The target is the anticodon binding domain-containing protein from Fibrobacteraceae.

Target sequence: MGDFPLWLAPVQARVLPISEKFVDYAHKVERELVNAGVRVEVDESNEKLGYKIRQCELQRVPYKIIVGEKEQAEGVIAVNKRKEGDKGQMTVADFLKMTEEDRKVIR

Starting minibinder sequence: QGLSEEELEFMKKLAKAVFLKYKKKGRSDEEAIAMGLIFLSNVADYTDEQMEEMEEFLKEVAAQ

In silico complex, binder last:
Amino acid sequence: MGDFPLWLAPVQARVLPISEKFVDYAHKVERELVNAGVRVEVDESNEKLGYKIRQCELQRVPYKIIVGEKEQAEGVIAVNKRKEGDKGQMTVADFLKMTEEDRKVIR
Amino acid sequence: QGLSEEELEFMKKLAKAVFLKYKKKGRSDEEAIAMGLIFLSNVADYTDEQMEEMEEFLKEVAAQ
């Protein structure tokens, strides 16, 4: 079964706070991404982390954005690209630059 | 469809290696567990039960 290209994906990224403590920061990240035109969701459910991660994979969400203590403290996000893996910690601005071409409609 | 028991045991070893890598980089137990689970999800298809088993395994590794 094929993946959606980023510009076509219904949900382009999902923000996964590692614990309840980081839900507010996750929503801050969500707002920044929405303001930039990214289709993003925050998963603040009480489910186990492994379940949330598996749901991202089953739903073929292109990017997982992990936020925890270090991310909140430094104002960054940990970015994981589906099937490619860890893209490292970066700012939301860096994420937007990295994904800019993939977010454009392909002509 | 999930993995066989032999495949699961092999994948546990890989996930532990990923967990330890992130711990060595100074990440929290919770974040290192997340990175292990993300690695697992990227390389094979697990059942919900198998993914839960892997999460519990990594929590046990963290407690050591």

All structures here, and all gains, losses and ties, are computed estimates rather than measurements.

What happens with Glu56Asn, in the binder's third helix? The substitution is predicted to be neutral. Glu56 forms a salt bridge with the target's Lys48, whereas the shorter, uncharged asparagine only grazes that lysine. This bridge therefore seems dispensable. The starting design remains the reference, the best design so far, on which each round builds and against which it is judged.

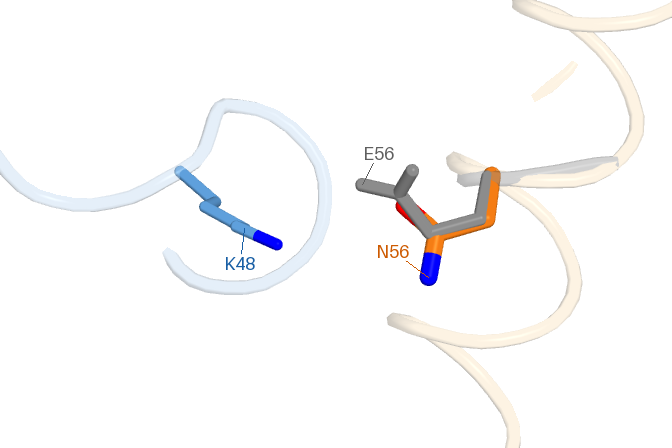
Glu56Asn beside the target's Lys48, with the old side chain in gray, the new one in orange and the target in blue. Each close-up shows one of several predicted models, with close polar atoms joined by dashes; some don't hold up in repeat predictions, and the text doesn't count them.

How does Arg27Tyr fare, in the loop before the binder's second helix? It is predicted to improve binding. Arginine rests against the target's Gln89, while tyrosine hydrogen-bonds to Gln89 and lies against the target's Lys70, plausibly a better neighbor for a ring than for another positive charge. Elsewhere, binder residues Glu31 and Met35 settle onto the target's Ile66, and the binder's Asn42 hydrogen-bonds to the backbone of the target's Lys83. Tyr27 is carried forward.

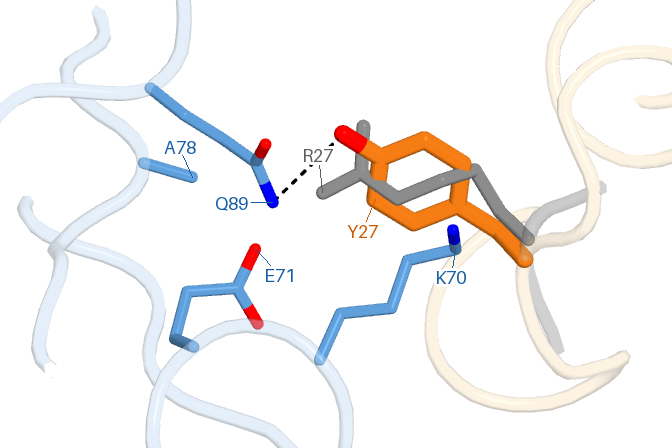
Arg27Tyr with target residues Lys70, Glu71, Ala78 and Gln89.

What does Ser41Asp do in the second helix? It underperforms in silico and is dropped. Serine makes only glancing contact with the target's Ile53, Glu57 and Lys64. Aspartate presses against Ile53 and Glu57, placing a negative charge beside a hydrophobic side chain and another acid, which probably accounts for the penalty.

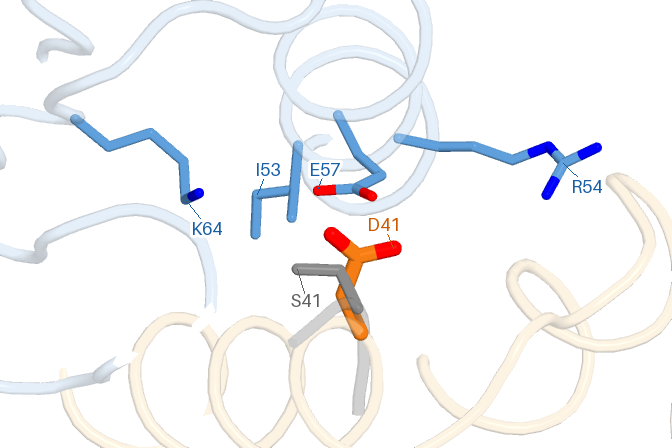
Ser41Asp among target residues Ile53, Arg54, Glu57 and Lys64.

Does Glu30Ala, earlier in the same helix, make a difference? The prediction is roughly a tie, so the reference stands. Glutamate leans on the target's Ile18, while alanine hardly reaches either Ile18 or the target's Leu49. The acid seems to add little on this hydrophobic patch.

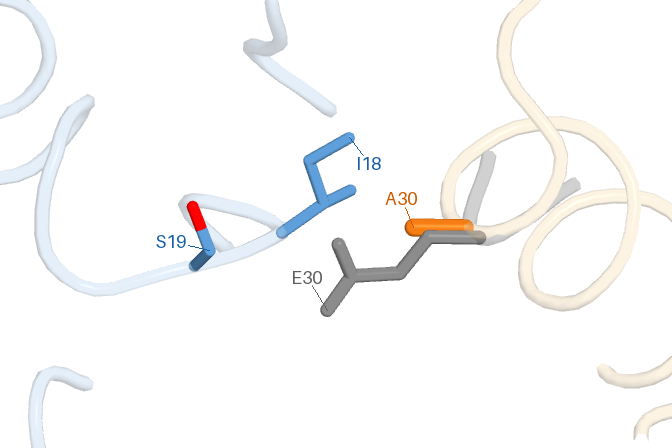
Glu30Ala next to the target's Ile18 and Ser19.

What about Glu30Leu at the same position? This substitution is predicted to be beneficial and joins the reference. Leucine sits against the target's Ile18 just as glutamate does, so the partner is unchanged. Since removing the charge with alanine gives no gain, the likely advantage is a nonpolar side chain long enough to meet the isoleucine.

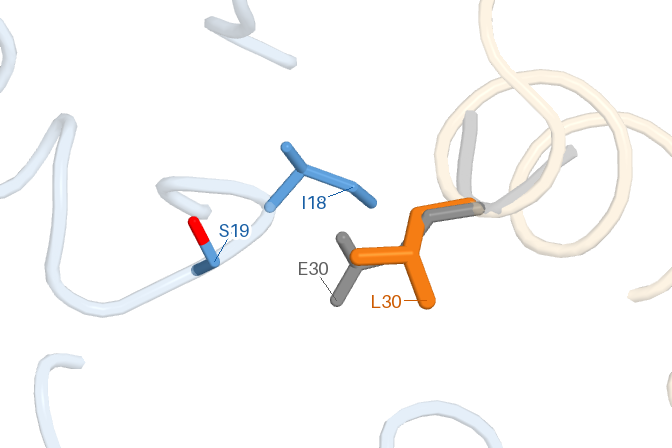
Glu30Leu next to the target's Ile18 and Ser19.

How does the second helix respond to Ile38Phe? The variant is predicted to bind far more weakly, and Ile38 stays. Isoleucine nestles among the target's Ile53, Lys64, Ile66 and Asn80. Phenylalanine keeps these neighbors and also reaches the target's Leu16, but the binder's Met35 loses its hold on Ile66. The ring may be too bulky to fit without disturbing the surrounding packing.

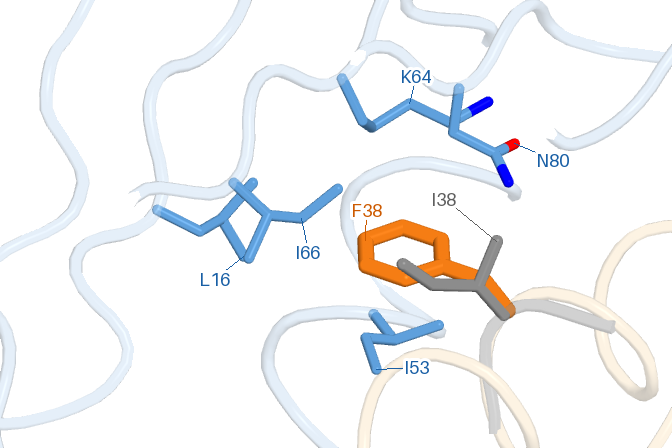
Ile38Phe with target residues Leu16, Ile53, Lys64, Ile66 and Asn80.

What is the effect of Glu31Phe, also in the second helix? It is predicted to be neutral and is not adopted. Glu31 lies against the target's Ile66, with its charge near the target's similarly negative Glu71. Phenylalanine contacts both, along with the target's Ala78. Removing an apparent repulsion and adding packing thus brings no clear gain, though a ring is tolerated.

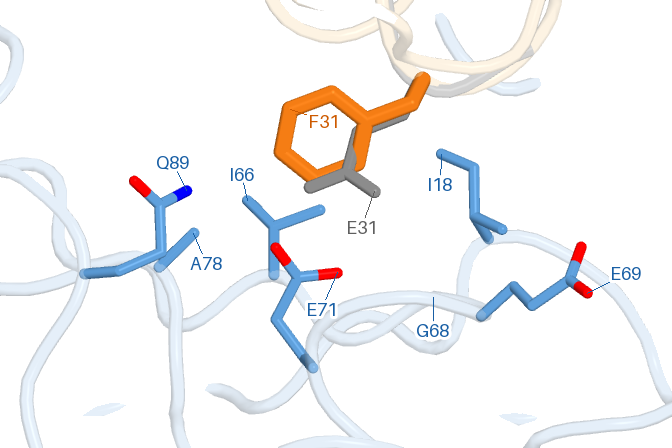
Glu31Phe with surrounding target residues, including Ile18, Ile66, Glu71 and Ala78.

Where does Asp48Glu, in the third helix, leave the design? It comes out ahead in the prediction and becomes the new reference. Aspartate forms a salt bridge with the target's Arg54, while glutamate, one carbon longer, rests on the target's Tyr51 instead. The bridge between the binder's Glu52 and the target's Lys48 also disappears. Extra reach may suit the tyrosine surface, but the contacts do not clearly explain the gain.

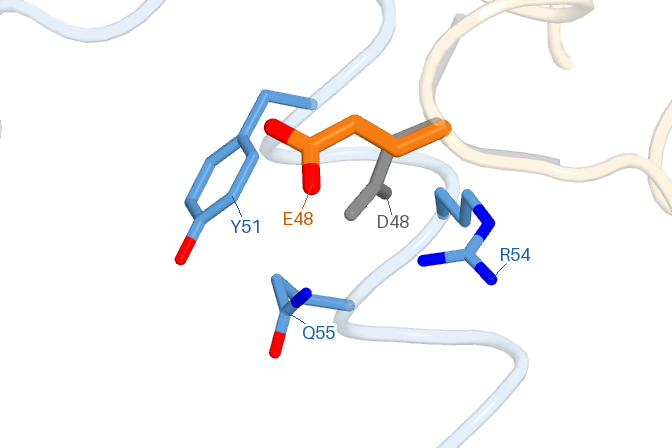
Asp48Glu near target residues Tyr51, Arg54 and Gln55.

What comes of Ala34Tyr, in the second helix? It is predicted to impair binding, so alanine is retained. Ala34 only brushes the target's Ile18, Leu49 and Ile53, whereas tyrosine engages all of them plus the target's Leu16. Distant salt bridges change too: the binder's Asp45 pairs with the target's Lys83, and the binder's Glu56 parts from the target's Lys48. This suggests that the binder shifts to make room for the ring.

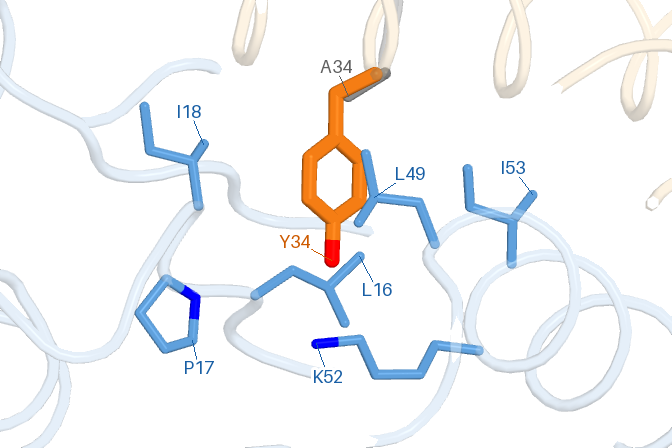
Ala34Tyr with nearby target residues, including Leu16, Ile18, Leu49 and Ile53.

What does Tyr27Ala do to the binder's loop? It is predicted to be deleterious, and the reference keeps Tyr27. Alanine has no lasting contact with the target, giving up both the packing against Lys70 and the hydrogen bond to Gln89. That supports the idea that tyrosine contributes something of its own, beyond replacing the original arginine.

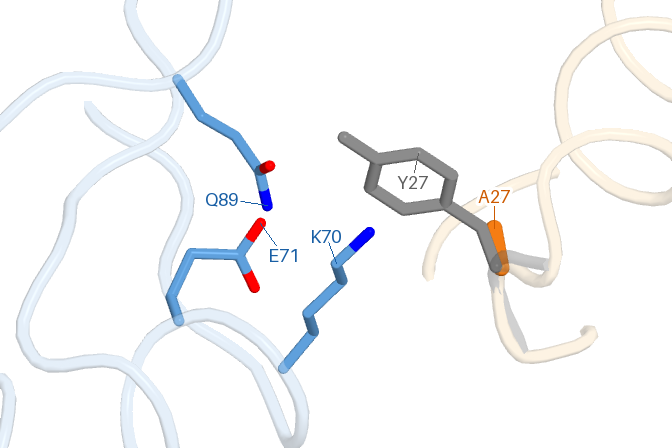
Tyr27Ala with target residues Lys70, Glu71 and Gln89.

How does Ile38Ser compare with the reference? It comes out far behind in the prediction and is discarded. Serine hydrogen-bonds to the target's Lys64 and Asn80 but abandons isoleucine's packing against the target's Ile53 and Ile66. Polar bonds apparently cannot replace that hydrophobic fit. Together with the phenylalanine round, this points to a site selective for size and shape.

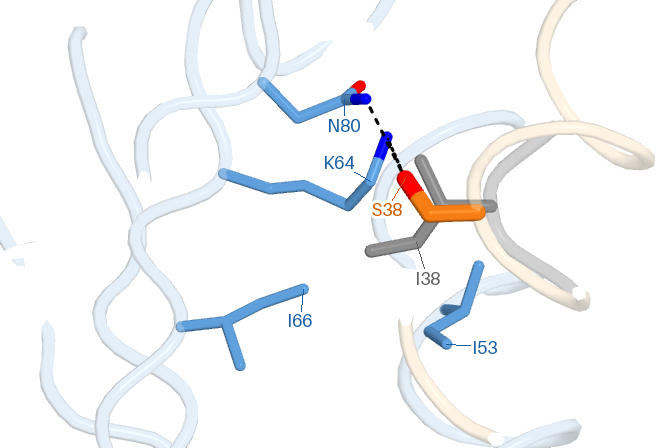
Ile38Ser among target residues Ile53, Lys64, Ile66 and Asn80.

What happens when Glu31Asp shortens the side chain but keeps its charge? The design is predicted to bind much more weakly, so Glu31 remains. Aspartate is still near the negative charge of the target's Glu71, yet it contacts the target's Ile18 in place of Ile66. It may keep the electrostatic cost while losing the useful reach.

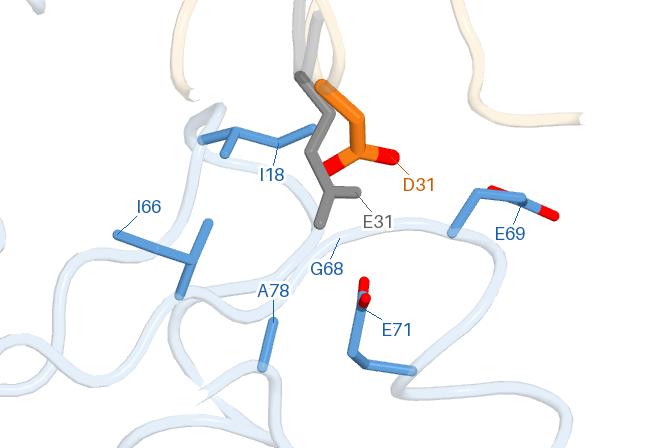
Glu31Asp with neighboring target residues, including Ile18, Ile66 and Glu71.

How does Leu30Tyr perform? It underperforms in silico and is set aside. In the current reference, Leu30 only skims the target's Ile18, Ser19 and Leu49. Tyrosine lies more firmly against Ile18 and Leu49, while the binder's Glu56 loses its salt bridge to the target's Lys48. That bridge seems dispensable in the first round, so the ring's bulk or its polar hydroxyl may be the better explanation.

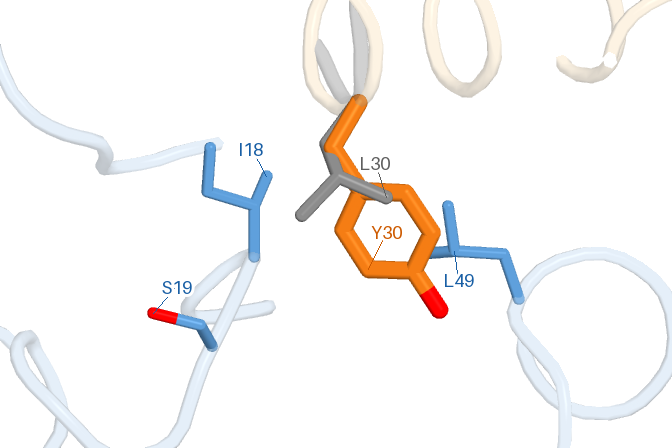
Leu30Tyr beside target residues Ile18, Ser19 and Leu49.

What does the nonpolar substitution Glu31Leu bring? It is predicted to be strongly deleterious, leaving the reference unchanged. Leucine preserves the contact with the target's Ile66, adds one with the target's Ile18 and removes the charge near the target's Glu71. Meanwhile, the binder's Tyr27 comes away from the target's Lys70. That loss may contribute, but the local contacts do not explain so large a drop.

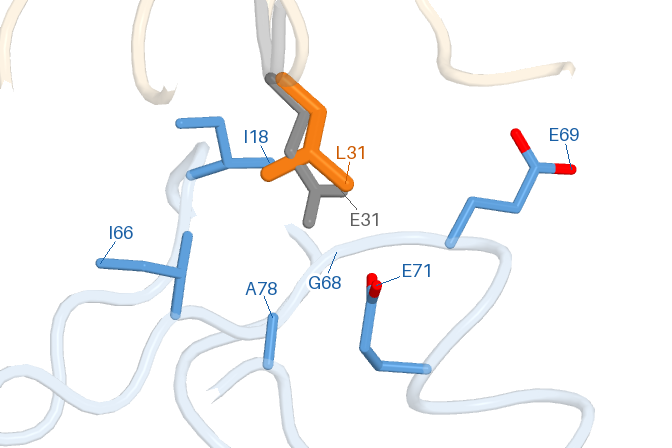
Glu31Leu with target residues including Ile18, Ile66, Glu71 and Ala78.

What follows from Leu37Val, further along the second helix? It is predicted to impair binding severely, and Leu37 is kept. Leucine spans the target's Leu49 and Ile53, while the shorter valine reaches only Ile53. The binder's Ala34 now meets Leu49, but that appears to be a poor replacement for leucine's coverage of the patch.

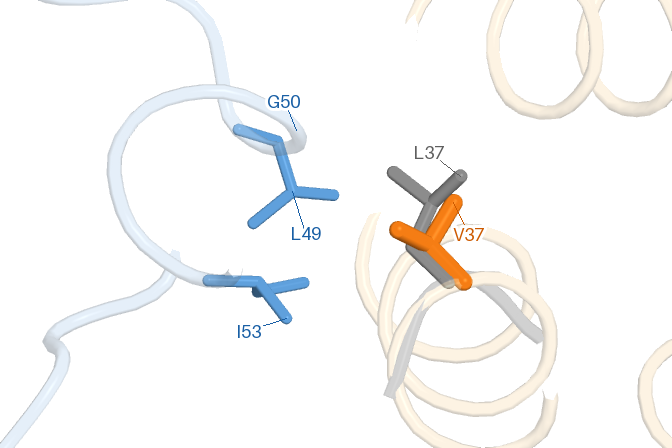
Leu37Val with target residues Leu49, Gly50 and Ile53.

How does valine fare in Glu31Val? It falls far behind in the prediction and is not carried forward. Valine contacts the target's Ile18 instead of Ile66, and the binder's Met35 also loses Ile66. Aspartate, leucine and valine at position 31 all lean on Ile18, whereas glutamate and phenylalanine lie along Ile66 toward the target's Glu71. Reach and direction may therefore matter more here than charge.

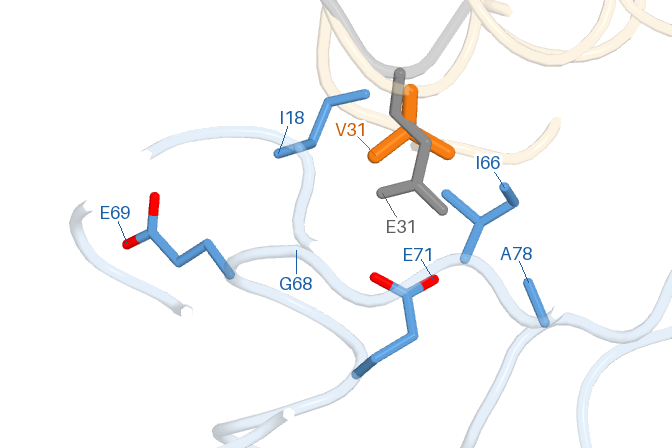
Glu31Val with adjacent target residues, including Ile18, Ile66 and Glu71.

What is the result of Met35Ile, in the same helix? The variant is predicted to bind far more weakly, so Met35 stays. Methionine rests on the target's Ile66, while isoleucine finds no stable partner on the target. Both are hydrophobic, which suggests that methionine's long, flexible, unbranched chain is what makes the contact possible.

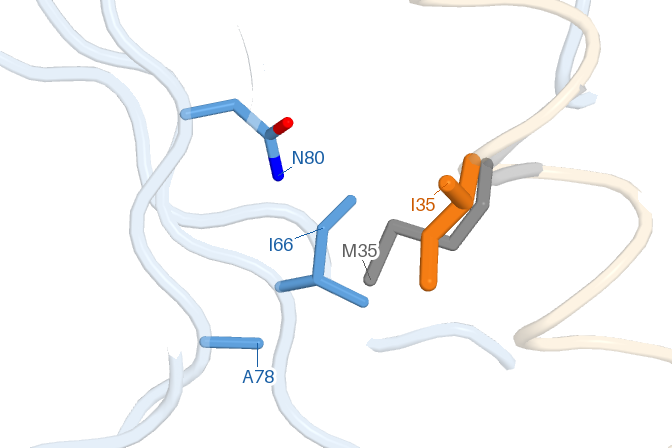
Met35Ile near target residues Ile66, Ala78 and Asn80.

The best design overall combines Arg27Tyr, Glu30Leu and Asp48Glu. It outperforms the starting design by a wide margin in silico, and its interface is modelled with confidence.

Final sequence: QGLSEEELEFMKKLAKAVFLKYKKKGYSDLEAIAMGLIFLSNVADYTEEQMEEMEEFLKEVAAQ

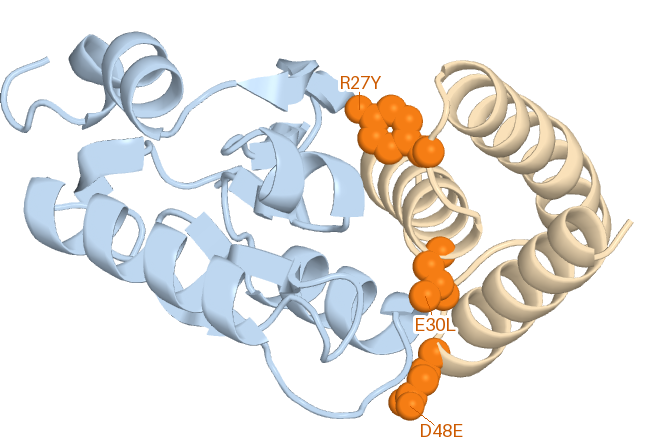
The final complex, with the target in pale blue, the binder in pale orange and the substituted side chains Tyr27, Leu30 and Glu48 as orange spheres.

For this target, the predictions favor a second helix that fits closely over the target's Leu49, Ile53 and Ile66. The binder's Met35, Leu37 and Ile38 carry that fit, apparently through flexible reach at 35, leucine's span at 37 and a medium, branched hydrophobic side chain at 38. Binder position 31 does best with glutamate or phenylalanine. Around this core, the predictions favor tyrosine at 27 for the target's Lys70 and Gln89, leucine at 30 near its Ile18, and glutamate at 48 against its Tyr51. The binder's Tyr22, Asn42, Tyr46, Met51 and Glu55 also make modelled contacts, though no round tests them.

The predictions argue against tyrosine at binder positions 30 and 34, phenylalanine or serine at 38, and an acid at 41 beside the target's Glu57. They also disfavor aspartate, leucine or valine at 31, and shorter branched replacements at 35 and 37. On this surface, they favor side chains of matching length and shape over those that simply touch more of the target.